The target is a GFA family protein from Pseudomonadota.

Target sequence: MSYLQEGGCFCRNVRYKIKGEPVLQLFCFCSDCRMITGSDAWPGFMVRSSDFLCSLGIPKIYKKVSSEGRTVKQHFCKNCGSNLWGETEFGLISVGAGTLDNPDIFNPSNKVFTSGVPHWARVPENLESL

Starting binder: QQQLIERLMRLLREFNGSEEFEELAERLENADEEEQEEVIEELFELLKKNPGGTNGKPFMKVVIVLQQIFYEFIKRRRRRRRRRKQ

Co-folded model of the target and the binder:
Amino acid sequence: MSYLQEGGCFCRNVRYKIKGEPVLQLFCFCSDCRMITGSDAWPGFMVRSSDFLCSLGIPKIYKKVSSEGRTVKQHFCKNCGSNLWGETEFGLISVGAGTLDNPDIFNPSNKVFTSGVPHWARVPENLESL
Amino acid sequence: QQQLIERLMRLLREFNGSEEFEELAERLENADEEEQEEVIEELFELLKKNPGGTNGKPFMKVVIVLQQIFYEFIKRRRRRRRRRKQ
Repeated sequence: MSYLQEGGCFCRNVRYKIKGEPVLQLFCFCSDCRMITGSDAWPGFMVRSSDFLCSLGIPKIYKKVSSEGRTVKQHFCKNCGSNLWGETEFGLISVGAGTLDNPDIFNPSNKVFTSGVPHWARVPENLESL
Repeated sequence: QQQLIERLMRLLREFNGSEEFEELAERLENADEEEQEEVIEELFELLKKNPGGTNGKPFMKVVIVLQQIFYEFIKRRRRRRRRRKQ
């Protein structure tokens, strides 16, 4: 039996399915993640793009391009605003764990970009920094 | 930042990768700051050649740390360019 998870935006206009195990689960505290979420971190449930399917609807894409050409395609719902997933150059999809139908499957092992966080950030002490 | 470089070197030693990764890790261990930038750029390009072909957590940790280092190098280059224009 293959592993299958599902999720989507608040209004349910955009839905996705995930097969297989995530390759990494982490909190990202970088300033881009702070600005995109309006919160302290992005809770990333990272899967291979080959394990990910947008099964309903069409998300809107905001393409973040660094000054030196690195890109992340942030997918969000145009109707309700939910931030759903980021797509990277390395064939990875970082799913916002809060949009999973079963959010309790999110079991992060790492945190990143913790050196520049605002004083109110809820940085988990028990996670390994990458 | 030097802490990120040290973290990358530890991850690369744990990563049972190809001969190419091992050679770059050795160069990184012995590199000064400018040579570190060159090695980091080569590692980044090597990882891009195998998108989705490598599956383990050690590989993904290397990718994540490398992205952090690369962004720091880009920020330093932009600051240097602005100073020279003034």

Every structure and binding change here came from computer prediction, with nothing measured at the bench.

The first mutant combined N to Y at position 55 with Q to W at position 68, and predicted binding was essentially unchanged. The binder could not be placed reliably on the target with or without these aromatics, so there were no contacts to interpret. The starting sequence remained the current lead.

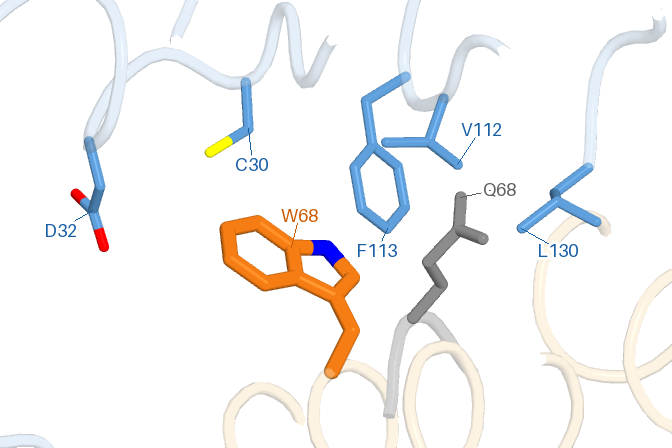
Q to W at binder position 68 with target V112, F113 and L130, showing the old side chain in gray, the new in orange and the target in blue. The close-ups each come from a single predicted structure, whose polar contacts are dashed; a bond that most other predictions lack is treated as absent in the text.

The mutant with P to I at position 51 and I to N at position 74 beat the current lead on predicted affinity. A defined binding mode appeared, with the binder's loop residue I51 against target F90 and N74, in helix 4, hydrogen bonding to target S67. Each pairing made chemical sense, nonpolar with aromatic and amide with hydroxyl, but neither mutation was tested alone. Both were carried forward.

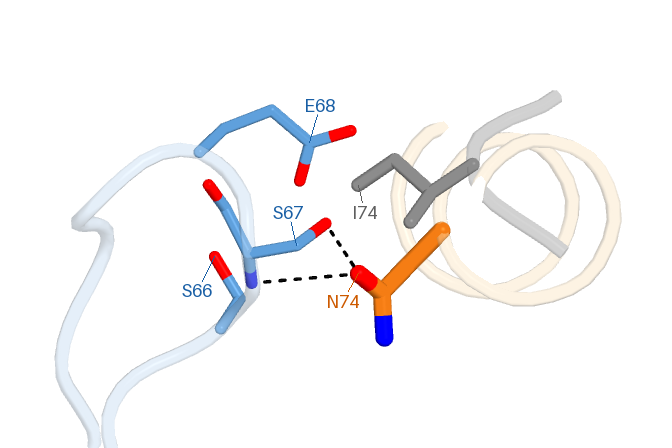
I to N at binder position 74, with target S66, S67 and E68.

With M to K at position 60, binding was expected to weaken. This helix 4 methionine had rested on target V23 and L92, and with lysine the binder no longer docked convincingly. Placing a charge against those nonpolar side chains was probably costly, and M60 stayed.

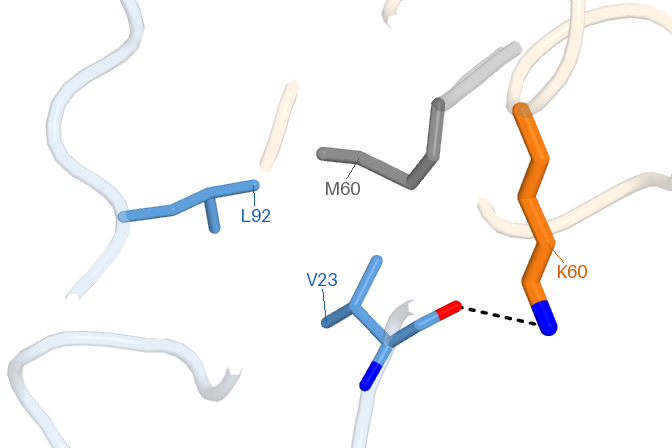
M to K at binder position 60, with target V23 and L92.

Next came T to N at position 54, where computed binding held about level. Neither residue made lasting contact with the target from this loop, which may explain the indifference. The mutation was not kept.

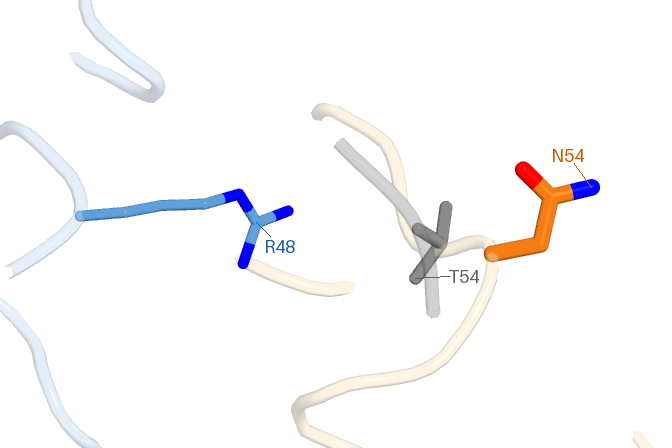
T to N at binder position 54, with target R48.

After N to A at position 55, predicted binding was again about the same. Both loop residues only grazed target R48. Elsewhere, binder I64 reached target L24 and binder Y71 hydrogen bonded to target D32, but with no clear benefit the current lead stood.

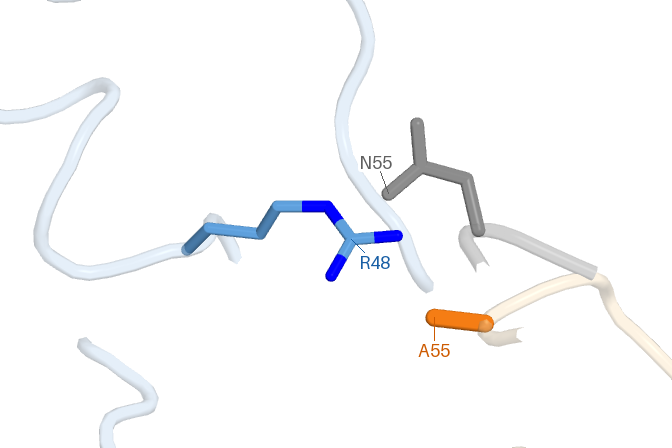
N to A at binder position 55, with target R48.

The G to P mutant at position 56 won on modelled affinity and became the current lead. Glycine had offered no consistent contact, whereas the proline ring sat against target V23 and R48. Proline also suits the start of a helix and may have steadied helix 4. The interface shifted too: binder F59 met target F90 and binder E45 formed a salt bridge with target R70, while binder L47 left F90.

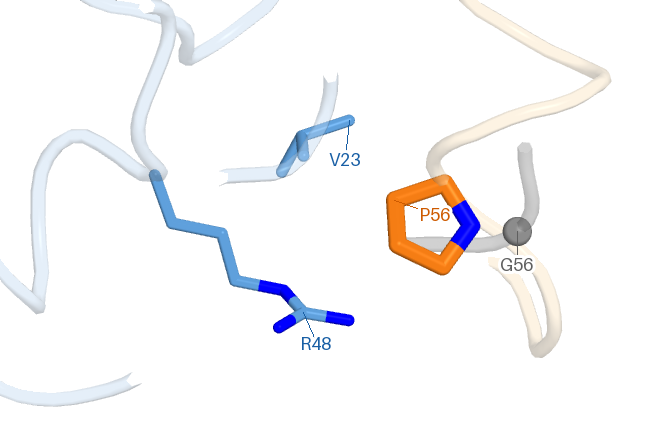
G to P at binder position 56, with target V23 and R48 and the old binder overlaid on the new pose.

With L to R at position 4, binding was predicted to weaken sharply, and the mutant was dropped. The leucine, in helix 1, had only brushed target L130, yet arginine left no reliable binding mode. So light a contact does not explain the loss; perhaps the leucine supported the binder's own fold.

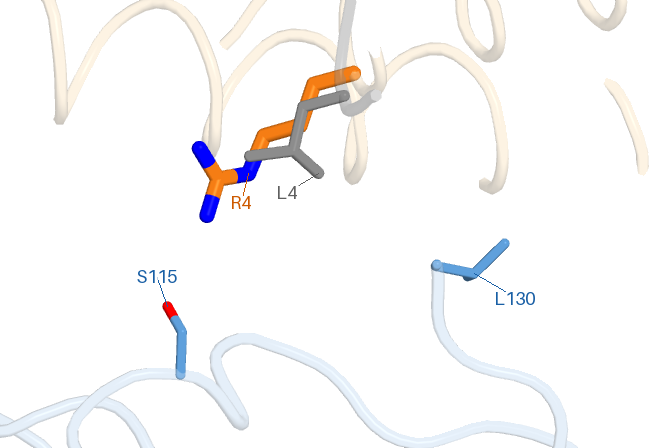
L to R at binder position 4, with target S115 and L130.

Then came M to A at position 60, and computed binding improved. Methionine had by now been lying against target M46 and L92, while alanine nestled among V23, L24 and L92. Binder L47 regained target F90 and binder K57 reached target V23, although binder F44 and Q67 lost target E68. Given the earlier lysine, this spot seemed to prefer something small and nonpolar that let helix 4 sit close. A60 joined the current lead.

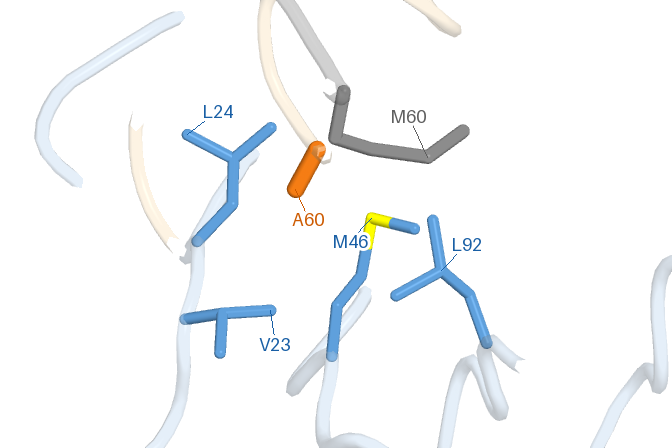
M to A at binder position 60, with target V23, L24, M46 and L92.

Predicted binding after L to I at position 47 was greatly reduced. Leucine in helix 3 had leaned on target F90, but isoleucine made no stable contact, and binder I51 and F59 lost F90 as well, despite new contacts elsewhere. Isoleucine branches closer to the backbone, which plausibly disturbed the whole cluster around that ring. L47 was retained.

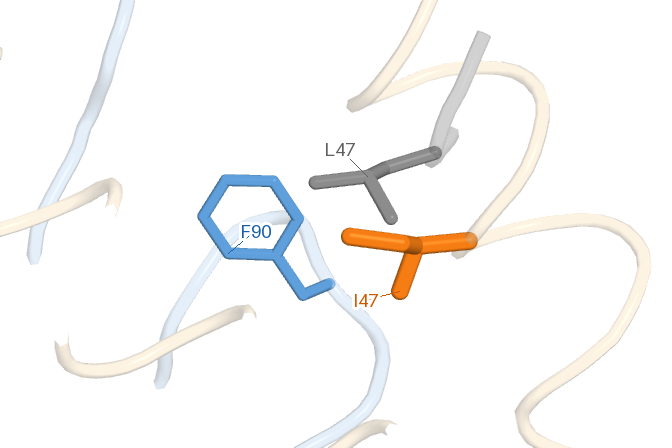
L to I at binder position 47, with target F90.

The F to Y mutant at position 59 lost to the current lead on predicted affinity and was set aside. Tyrosine kept this helix 4 position against target F90 and L92 and added a hydrogen bond to the F90 backbone, but binder A60 slipped off L92. The new bond may not have repaid the cost of burying a hydroxyl.

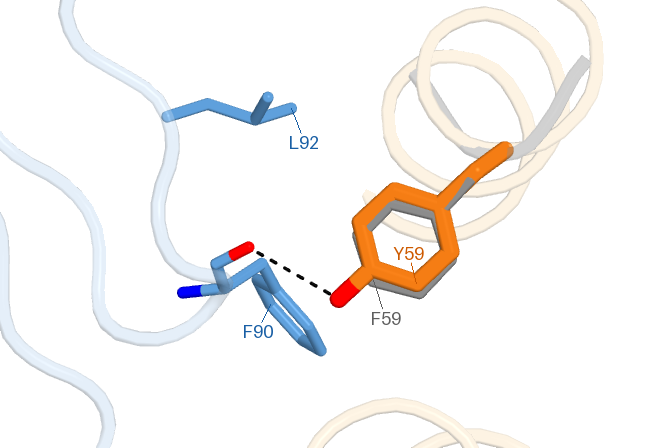
F to Y at binder position 59, with target F90 and L92.

With Q to K at position 2, Q to R at position 3, G to S at position 53 and F to Y at position 59 together, binding was expected to strengthen. Y59 made the same contacts as in the previous mutant, but A60 now held on to target L92, and binder I51 also reached target G91. Positions 2 and 3 in helix 1 and 53 in the loop had no persistent target contact before or after. Since tyrosine alone had done worse, the gain apparently depended on its company, in a way the contacts left unclear. All four were carried forward.

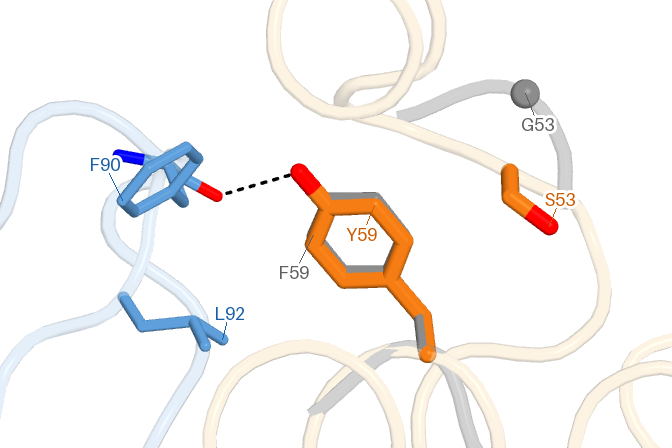
F to Y at binder position 59 and G to S at position 53, with target F90 and L92.

Next were F to Y at position 44 and I to V at position 64, for which computed binding held roughly steady. Y44, in helix 3, preserved phenylalanine's contacts with target R70 and F90 and added a hydrogen bond to E89. V64, in helix 4, kept target L26, M46 and L130 and picked up L24. Binder A60 lost target L92 and binder F70 lost target E68, possibly cancelling any gain. Neither mutation was adopted.

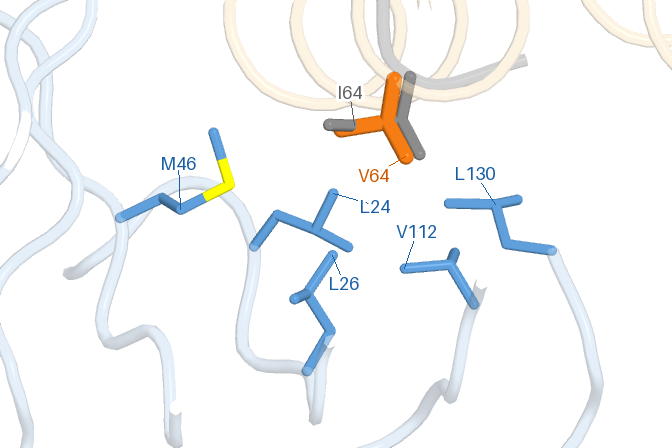
I to V at binder position 64, with target L24, L26, M46, V112 and L130.

Modelled binding after Q to I at position 68 was about unchanged. Isoleucine covered target V112 and F113 from helix 4 as glutamine had, but could not hydrogen bond to the backbone of target L130. That bond therefore looked dispensable, or was offset by greasier packing or a salt bridge gained between binder E45 and target R70. Q68 stayed.

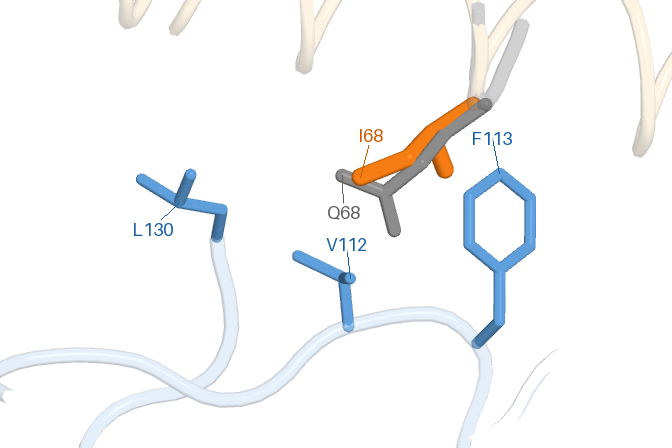
Q to I at binder position 68, with target V112, F113 and L130.

The mutant combining I to V at position 51, P to R at position 56, Y to L at position 59 and V to A at position 63 lost heavily on predicted affinity. V51 still touched target F90 and G91, but R56 gave up target V23 and R48, L59 gave up F90 and L92, and A63 in helix 4 kept F90 without L92. Binder A60 also lost L92. Thinner nonpolar coverage probably hurt, though no single mutation could be blamed, and all were discarded.

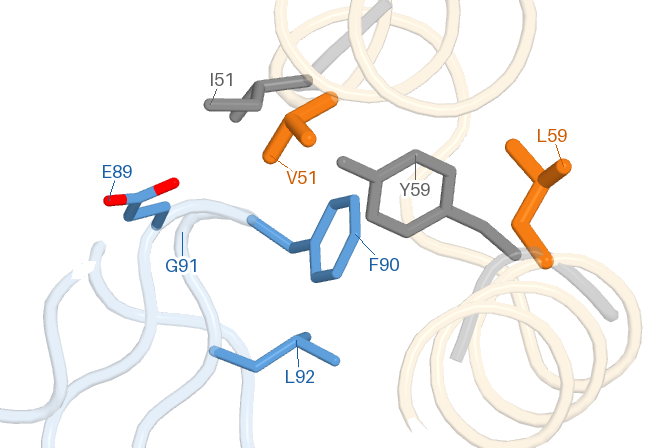
I to V at binder position 51 and Y to L at position 59, with target E89, F90, G91 and L92.

With P to K at position 56 alone, binding was expected to weaken severely, so the proline remained. Like arginine, lysine failed to engage target V23 and R48, and binder K57 and A60 came away from V23 and L92 respectively. A flexible, positive side chain near target R48 was likely a poor substitute for a compact, rigid ring.

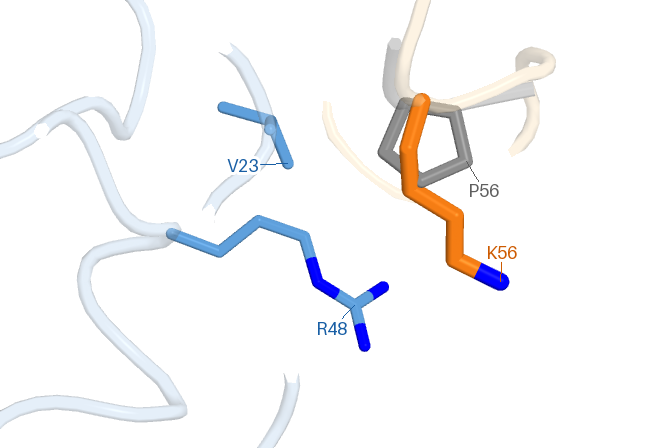
P to K at binder position 56, with target V23 and R48.

Then came F to A at position 70, with which computed binding improved. Phenylalanine in helix 4 had lain against target E68 and R70. Alanine touched only E68, and binder N74 gained a hydrogen bond to the backbone of target S67. Removing the bulky ring may have let the helix settle nearer this polar loop, and the mutation was kept.

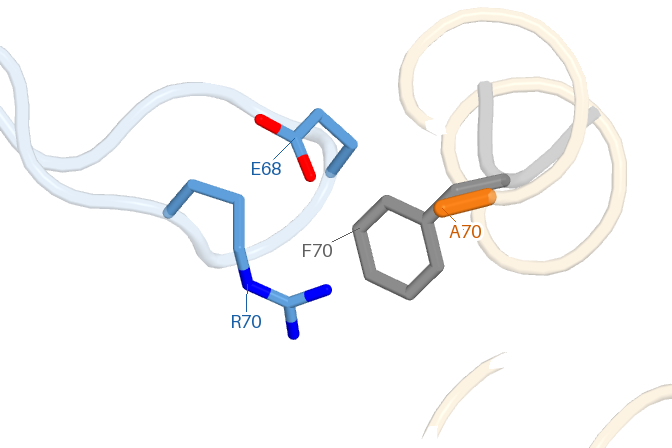
F to A at binder position 70, with target E68 and R70.

That mutant was the best overall, with a confidently modelled interface and far better predicted binding than the start.

Final binder: QKRLIERLMRLLREFNGSEEFEELAERLENADEEEQEEVIEELFELLKKNIGSTNPKPYAKVVIVLQQIAYEFNKRRRRRRRRRKQ

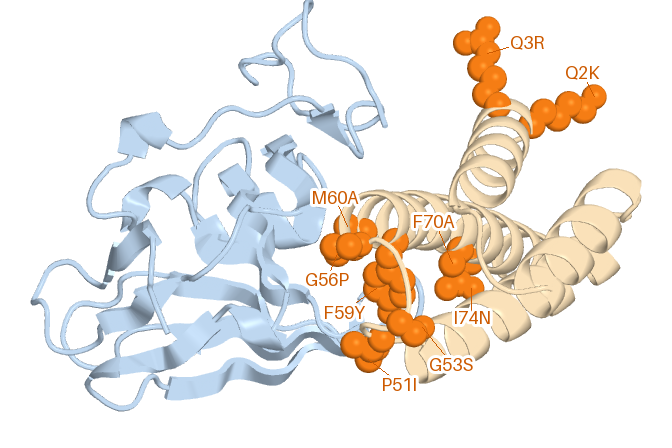
The final complex, with the target in pale blue, the binder in pale orange and side chains that differ from the start as orange spheres.

For this target, the predictions favored a nonpolar cluster around its F90 and L92, built from binder F44, L47, I51, an aromatic at 59 and V63. Toward target V23 and L24, they favored a rigid proline at binder position 56 and a small alanine at 60, with an aliphatic residue at 64 covering target L26, M46 and L130. Binder position 68 accepted glutamine or isoleucine against target V112 and F113. At the polar edge, the best model had a small residue at binder position 70, binder N74 hydrogen bonded to target S67, and salt bridges from binder E41 and K48 to target R70 and E89 respectively. The predictions argued against positive charges at binder positions 4, 56 and 60, isoleucine at 47, and assuming that an extra hydrogen bond would be enough to improve binding.